Engineer: The target is a phage integrase from bacteria, possibly one domain of it, and the binder is a nanobody. The site is awkward: tryptophan-bearing helices offer nonpolar surface, but acidic and basic side chains crowd around it, and a short loop runs alongside. How does a binder cover the rings without setting like charges against each other? Here are the sequences, numbered sequentially along each chain, not by an antibody scheme.
Target sequence: MKQYHDKLKAELWKRDRIKEIPKTWKEAVIRWFDEMQHKRSLIDDQWHVKWLNKYFSHLYLTEISKDLIDEIAKKREDEDVAPASVNCLLAFIRSVLRKAANKWARMM
Starting nanobody: QVQLQESGGGLVQAGGSLRLSCAASGNRRYFAELGWYRQAPGKEREFVAAIDRRGDTMYADSVKGRFTISRDNAKNTVYLQMNSLKPEDTAVYYCASGFSEYWGQGTQVTVSS

Here is the predicted structure of the unmutated complex.
């Protein structure tokens, strides 16, 4: 789970003292994982990203509306998965969007 | 409502191979993601590998290149092929449904030096 890339990420972070605010889902997810390395497990979160890739990977954060999130929940439910699978997917999406709205936007 | 039954554990010499199986029965909704965790004495349980219905896989860094996870959706069975085994792989191996709602009883893998 922990990657040799941690050294490279730290070096790049030190060299770039002005970080851009993530505007796309992909950028937000990358930053989210960088900031959440303290979690005991990120495996479920990695599954969520893999599943969401076909729906969100090309989107700006402003394009991820409440209606789109409802559609995503329905698509996951239609795959005949456990209720926890849908609930955890939605919780992950909310966690990423809340960081973008509350933490990263305040840095502006 | 869901049962996960592991098999295939045992004693093997370092450098050897072992194949674990996990047969899943019950409500198929809990089998979208299936995986393996392991717990060595005195250590926390750690992720080993997982696979979804599409065949997409994830592996812990410590087992990449040595372990291969696969599944047979018709049999609702997941396999873990473990090659180039090391004493550090000694643990109880657990099959688990995605999001860890259901766990098997575990199968012991012991790798002697």
């Amino acid at each position: 789970m922990k990657q040799y890339h941690d050294k490279l990420k730290a070096e790049l972070w030190k060299r770039d003292r002005i970080k851009e605010i993530p505007k796309t889902w992909k950028e937000a997810v990358i930053r989210w994982f960088d900031e959440m390395q303290h979690k005991r497990s990120l495996i479920d979160d990695q599954w969520h990203v893999k599943w969401l890739n076909k729906y969100f990977s090309h989107l700006y954060l402003t394009e991820i509306s409440k209606d789109l999130i409802d559609e995503i929940a329905k698509k996951r439910e239609d795959e005949d998965v456990a209720p926890a699978s849908v609930n955890c997917l939605l919780a992950f999406i909310r966690s990423v969007l809340r960081k973008a709205a509350n933490k990263w936007a305040r840095m502006m | 409502q869901v049962q996960l039954q592991e098999s295939g554990g045992g004693l093997v010499q370092a450098g050897g191979s072992l194949r674990l199986s996990c047969a899943a029965s019950g409500n198929r909704r809990y089998f979208a993601e299936l995986g393996w965790y392991r717990q060595a004495p005195g250590k926390e349980r750690e992720f080993v590998a997982a696979i979804d219905r599409r065949g997409d896989t994830m592996y812990a860094d410590s087992v990449k290149g040595r372990f291969t996870i696969s599944r047979d959706n018709a049999k609702n069975t997941v396999y873990l092929q473990m090659n180039s085994l090391k004493p550090e792989d000694t643990a109880v191996y657990y099959c688990a449904s995605g999001f860890s709602e259901y766990w098997g009883q575990g199968t012991q893998v012991t790798v002697s030096s």

Analyst: Every structure and binding outcome here is computed, not measured, and could be wrong. In the starting model, binder R29 in CDR1 forms a salt bridge with target D80, and binder E33 pairs with target R76. In CDR2, binder A50, D52 and M58 lie against target W47. In CDR3, binder F99 rests on target D44, H48 and S85.

Engineer: Take the mutant R29D, R53P. R29 also contacts target V81 and shares a backbone-to-backbone hydrogen bond with A82, while R53 in CDR2 hydrogen-bonds to the backbone of target E79 and D80. Is binding preserved?

Analyst: No, it is predicted to be greatly reduced, so the starting design remains the current lead. The model settles on no reliable pose, leaving no new contacts to read. R29D probably hurts by placing a negative charge near acidic D80, but R53P changes too, so the blame can't be divided.

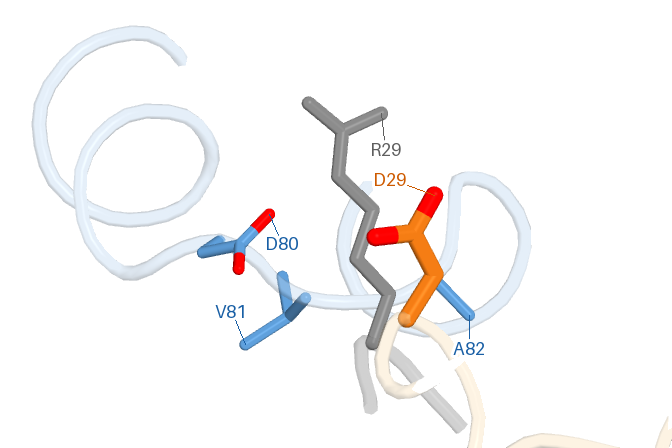
Binder R29D, with the old side chain in gray, the new one in orange and target D80, V81 and A82 in blue, laid onto the earlier design's pose. The close-ups each come from a single predicted structure, whose polar contacts are dashed; the text goes by what most predictions agree on, which may be fewer bonds.

Engineer: Next, G98W, S100R in CDR3. Neither old residue holds a steady target contact. Does the mutant bind better or worse than the current lead?

Analyst: Better, by prediction, and both substitutions carry forward. W98 now covers target I43, D44 and W47, and R100 forms a salt bridge with D44. Elsewhere, binder A32 meets V81, and E33 gains hydrogen bonds to W47 and S85. A large aromatic ring near nonpolar surface and a positive charge by an acid both make sense, though the pair can't be separated.

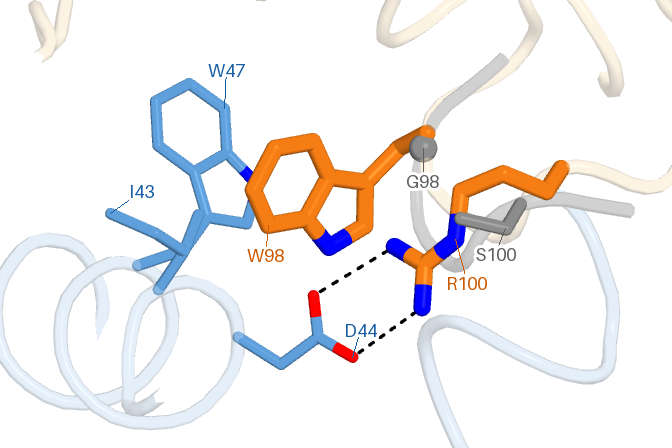
Binder G98W and S100R beside target I43, D44 and W47.

Engineer: Now A50F, D52N in CDR2. Both old residues lie against target W47. How would you characterise the outcome?

Analyst: Badly impaired binding, as modelled; the current lead stays. The prediction offers no trustworthy pose. Phenylalanine is much larger than alanine and may not fit against W47, but D52N came with it.

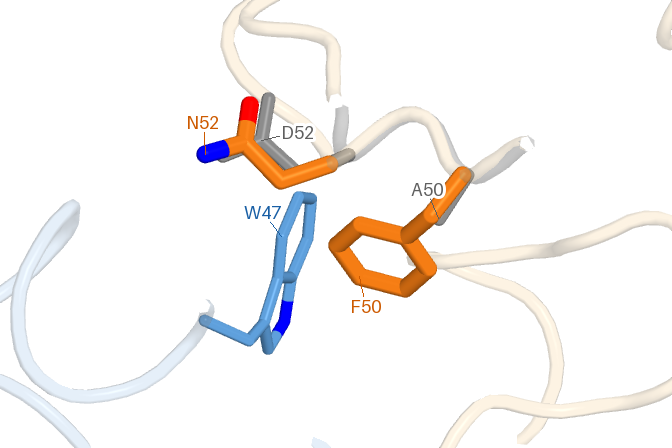
Binder A50F and D52N near target W47, laid onto the earlier design's pose.

Engineer: What about D56L, also in CDR2? D56 makes only slight contact with target W47 and K50. Would you call the result a stronger or weaker binder?

Analyst: Stronger, according to the model, and D56L joins the current lead. L56 sits firmly against W47, K50 and W51, and binder M58 now reaches K50 as well. The framework loses a salt bridge between binder E44 and target R40. Nonpolar leucine likely suits the tryptophans better than charged aspartate, and no other substitution clouds the comparison.

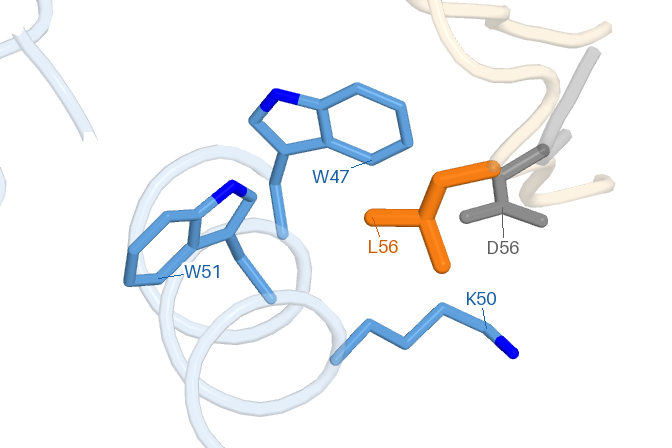
Binder D56L beside target W47, K50 and W51.

Engineer: Try A50F by itself, with A50 still resting on target W47. True or false: it would outperform the current lead.

Analyst: False; it is predicted to underperform by a wide margin, and the lead is unchanged. Again no dependable pose emerges. This isolates A50F as sufficient to cause a large loss, most likely because the ring is too bulky here.

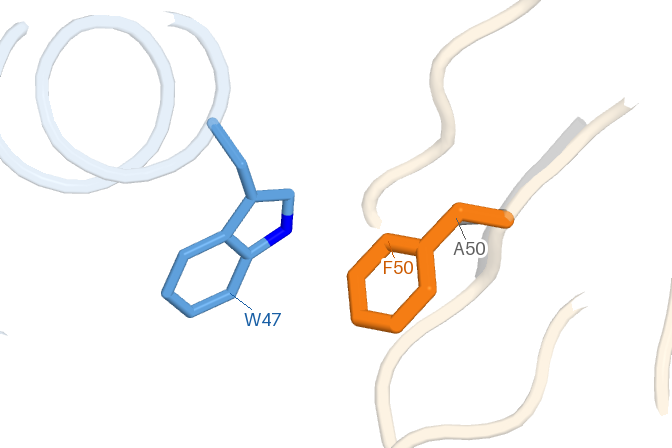
Binder A50F near target W47.

Engineer: Consider R54I, R100E. R54 in CDR2 forms a salt bridge with target E79 but sits close to like-charged K54; R100 pairs with target D44. Is binding preserved?

Analyst: No, the model expects a severe reduction, so the current lead stands. There is no reliable complex to inspect. R100E would put a negative charge near acidic D44, a plausible cause, but R54I may contribute.

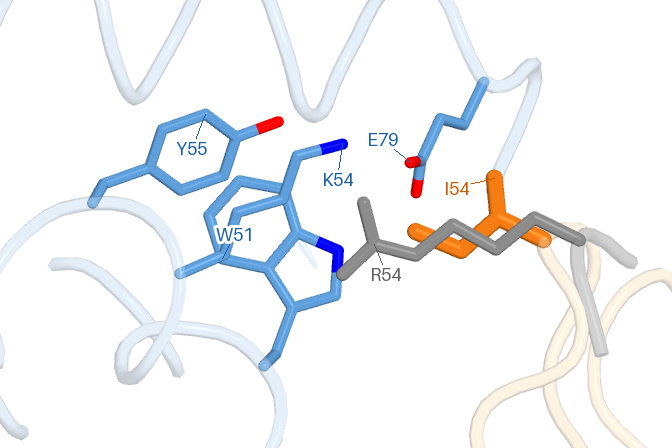
Binder R54I near target W51, K54, Y55 and E79, laid onto the earlier design's pose.

Engineer: Then Y30P, F99S. Y30 in CDR1 rests on target A82, and F99 now contacts target A84, S85 and C88. Better or worse than the current lead?

Analyst: Worse, by prediction, and neither substitution is kept. P30 and S99 hold no steady target contact. W98 gains a hydrogen bond to D44, but R29 loses its backbone bond with A82, E33 loses its bond to S85, and R53 loses its bond to the D80 backbone. Those lost polar contacts may explain the drop, whichever substitution causes them.

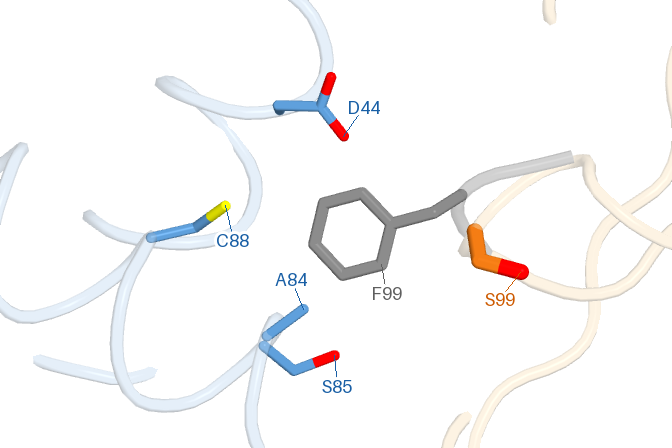
Binder F99S near target D44, A84, S85 and C88.

Engineer: R29F changes just the CDR1 arginine that pairs with target D80, contacts V81 and bonds through its backbone to A82. What is the outcome?

Analyst: Strongly impaired binding in the prediction; R29 stays in the lead. The model finds no convincing pose. Phenylalanine has no charge to pair with D80, which is the likeliest reason.

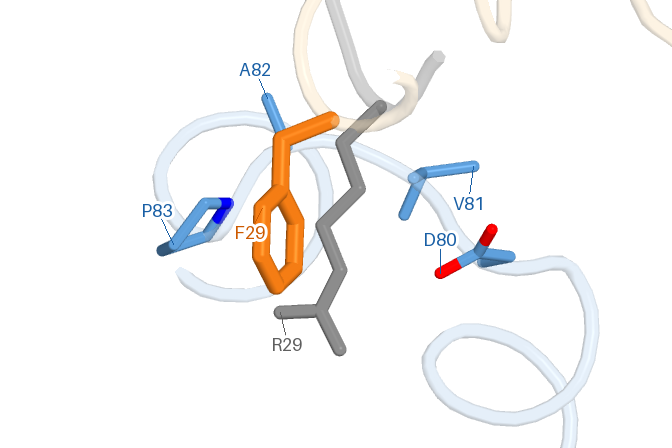
Binder R29F near target D80, V81, A82 and P83, laid onto the earlier design's pose.

Engineer: With R54D, W98G, R54 gives up its salt bridge to target E79, and W98 its contacts with target I43, D44 and W47. Stronger or weaker?

Analyst: Neither; predicted binding is comparable, so the current lead is retained. D54 now sits near like-charged E79, and G98 only grazes D44. E33 loses its hydrogen bonds to W47 and S85, while F99 gains contact with D44 and H48. Those new F99 contacts may offset some losses, but the effects of the two substitutions can't be separated.

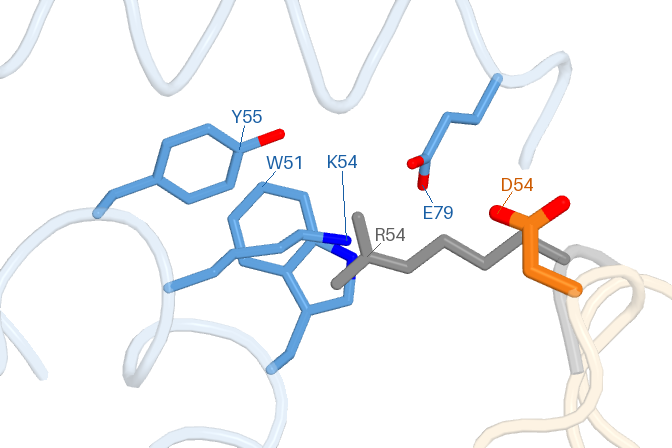
Binder R54D near target W51, K54, Y55 and E79.

Engineer: Next, R28I, I51Y. R28 in CDR1 lightly touches target D80, and I51 in CDR2 lightly touches target W47. True or false: this mutant would outperform the current lead.

Analyst: False; it is predicted to fall far short, and the lead doesn't change. No firm pose is available. Such slight original contacts don't explain so large a loss, and neither substitution is isolated.

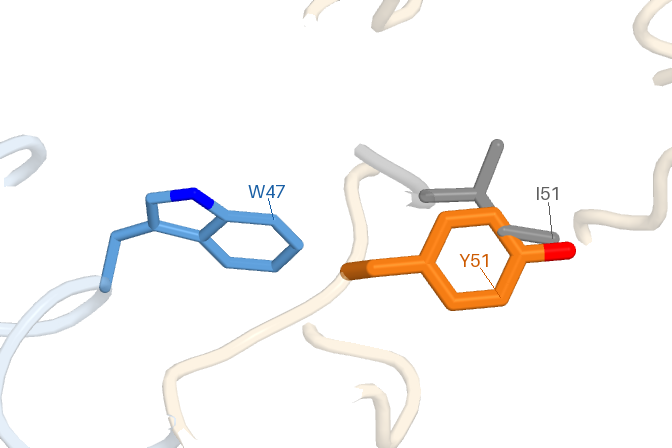
Binder I51Y near target W47, laid onto the earlier design's pose.

Engineer: How about E33K, F99G? E33 contacts target W47, hydrogen-bonds to W47 and S85, and pairs with R76; F99 covers target A84, S85 and C88. Is binding preserved?

Analyst: No, a large reduction is predicted, and both old residues stay. K33 still lies against W47, but its bonds to W47 and S85 and its pairing with R76 are gone. G99 makes no steady contact. Lysine near basic R76 likely costs binding, though F99G might share the blame.

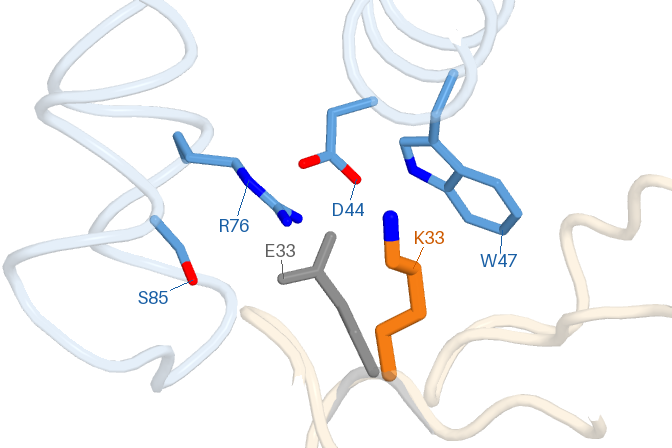
Binder E33K near target D44, W47, R76 and S85.

Engineer: Take I51L, R54F. I51 only brushes target W47, while R54 pairs with target E79 near K54. Better or worse?

Analyst: Much worse, in the model's estimate; the current lead holds. It gives no usable pose. Leucine closely resembles isoleucine in size and polarity, so R54F is the more obvious suspect, but nothing here isolates it.

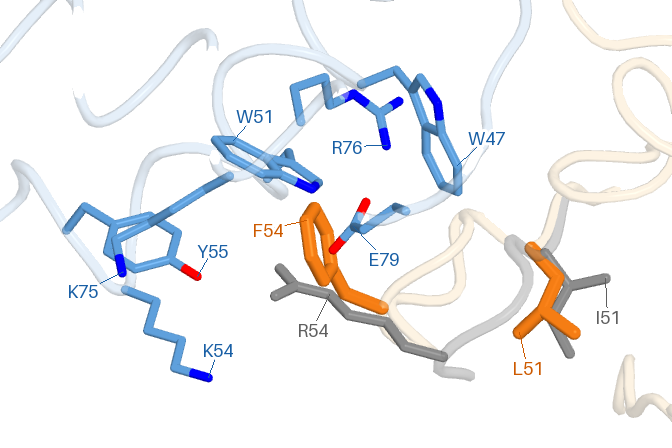
Binder I51L and R54F near target W47, W51, K54, Y55, K75, R76 and E79, laid onto the earlier design's pose.

Engineer: And F99L alone, replacing the ring that sits on target A84, S85 and C88?

Analyst: Essentially unchanged binding is predicted, so the lead keeps F99. L99 still covers A84 and C88 but loses S85, and E33 loses its hydrogen bond to S85. Leucine is also nonpolar, which probably preserves enough of the contact.

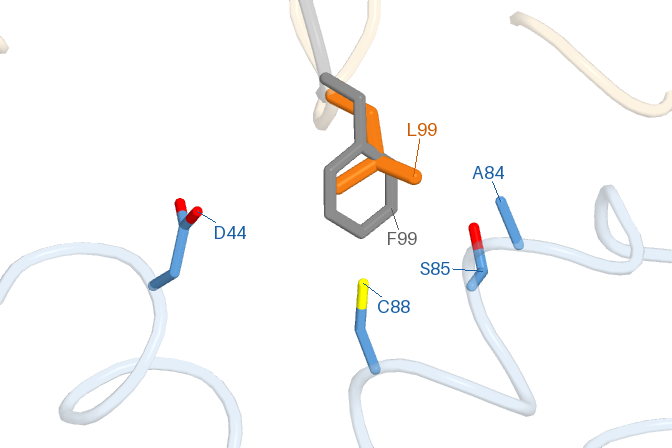
Binder F99L near target D44, A84, S85 and C88.

Engineer: If R29Y were made, replacing the arginine paired with target D80 and touching V81 and A82, would the binder be stronger or weaker?

Analyst: Far weaker, by prediction, and R29 remains. No credible pose results. Tyrosine is polar but lacks arginine's positive charge, so losing the pairing with D80 is again the likely problem.

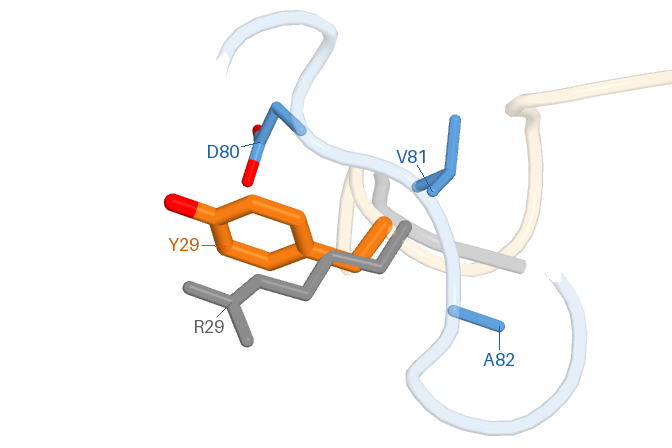
Binder R29Y near target D80, V81 and A82, laid onto the earlier design's pose.

Engineer: Now Y30W, R54V. Y30 rests on target A82; R54 pairs with target E79. True or false: the mutant would outperform the current lead.

Analyst: False; it is expected to underperform, and the lead stands. W30 keeps the A82 contact, but V54 has no steady partner, and R53 loses its hydrogen bond to the E79 backbone. Uncharged valine can't replace the salt bridge, a possible cost, though Y30W isn't cleared.

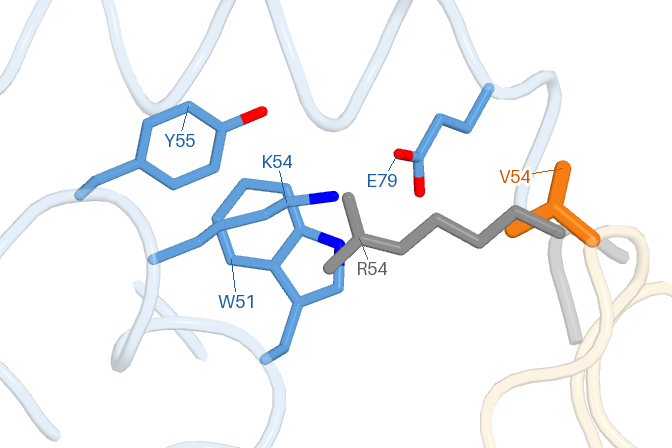
Binder R54V near target W51, K54, Y55 and E79.

Engineer: Consider L56G, F99Y. L56 covers target W47, K50 and W51, and F99 covers target A84, S85 and C88. Does binding hold up?

Analyst: No, it is predicted to be reduced, so L56 and F99 stay. G56 barely reaches W47 and K50, and M58 loses K50. Y99 keeps all three F99 contacts and adds a hydrogen bond to H48. The missing nonpolar side chain at 56 is the likelier cause, but the mutant doesn't prove it.

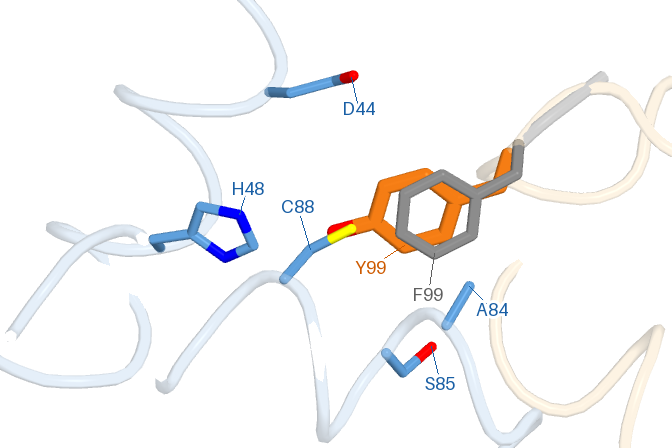
Binder F99Y near target D44, H48, A84, S85 and C88.

Engineer: Then R54P, F99G. R54 has its salt bridge to target E79 and its like-charged neighbour K54; F99 has target A84, S85 and C88. Better or worse than the current lead?

Analyst: Better, by prediction, and both substitutions carry forward. P54 still contacts E79, while G99 has no steady contact. R53 trades its backbone hydrogen bonds for a salt bridge with D80, D52 pairs with R76, and E33 shifts from resting on W47 to V81. The new charge pairs may help, but the contacts don't fully explain the gain or divide the credit.

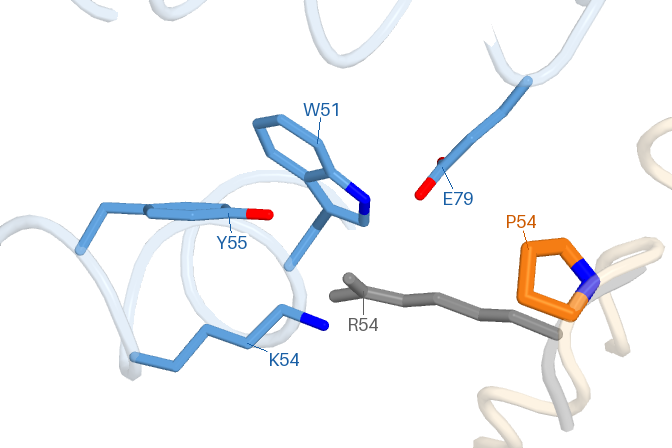
Binder R54P near target W51, K54, Y55 and E79.

Engineer: Which design is best overall, and what does it carry?

Analyst: This latest one, with R54P, D56L, G98W, F99G and S100R. It is predicted to bind far better than the starting design.
Best design: QVQLQESGGGLVQAGGSLRLSCAASGNRRYFAELGWYRQAPGKEREFVAAIDRPGLTMYADSVKGRFTISRDNAKNTVYLQMNSLKPEDTAVYYCASWGREYWGQGTQVTVSS

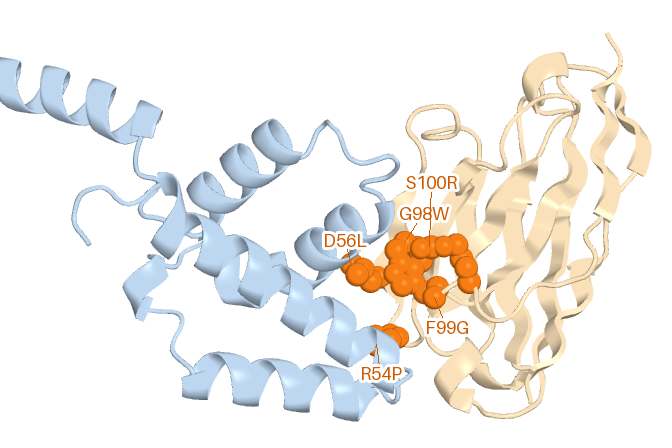
The whole final complex, with the target in pale blue, the binder in pale orange and the side chains that differ from the start as orange spheres.

Engineer: So what does this target want from a binder?

Analyst: The predictions favor arginine at binder position 29, facing target D80: aspartate, phenylalanine and tyrosine all come with large losses, the last two as single substitutions. They favor a small residue at 50, since A50F alone is enough to spoil the model, and a nonpolar one at 56, where leucine covers W47, K50 and W51.

An acid at 33 suits target R76. E33K fell far behind alongside F99G, yet F99G also sits in the best design, which shifts suspicion toward the lysine. In CDR3, W98 and R100 arrived together with a gain. R100 matches acidic D44, but W98 looks less essential, because W98G with R54D roughly broke even.

Position 99 seems tolerant: leucine alone changes little, and glycine is in the best design. Position 54 is unsettled. Proline appears in a gain, while isoleucine, phenylalanine and valine appear in losses, always beside another change. Both mutants altering I51 also lose heavily, so leaving it alone is the cautious choice.

The predictions advise against bulk at 50, lost charge at 29, and like charges facing D80, D44 or R76.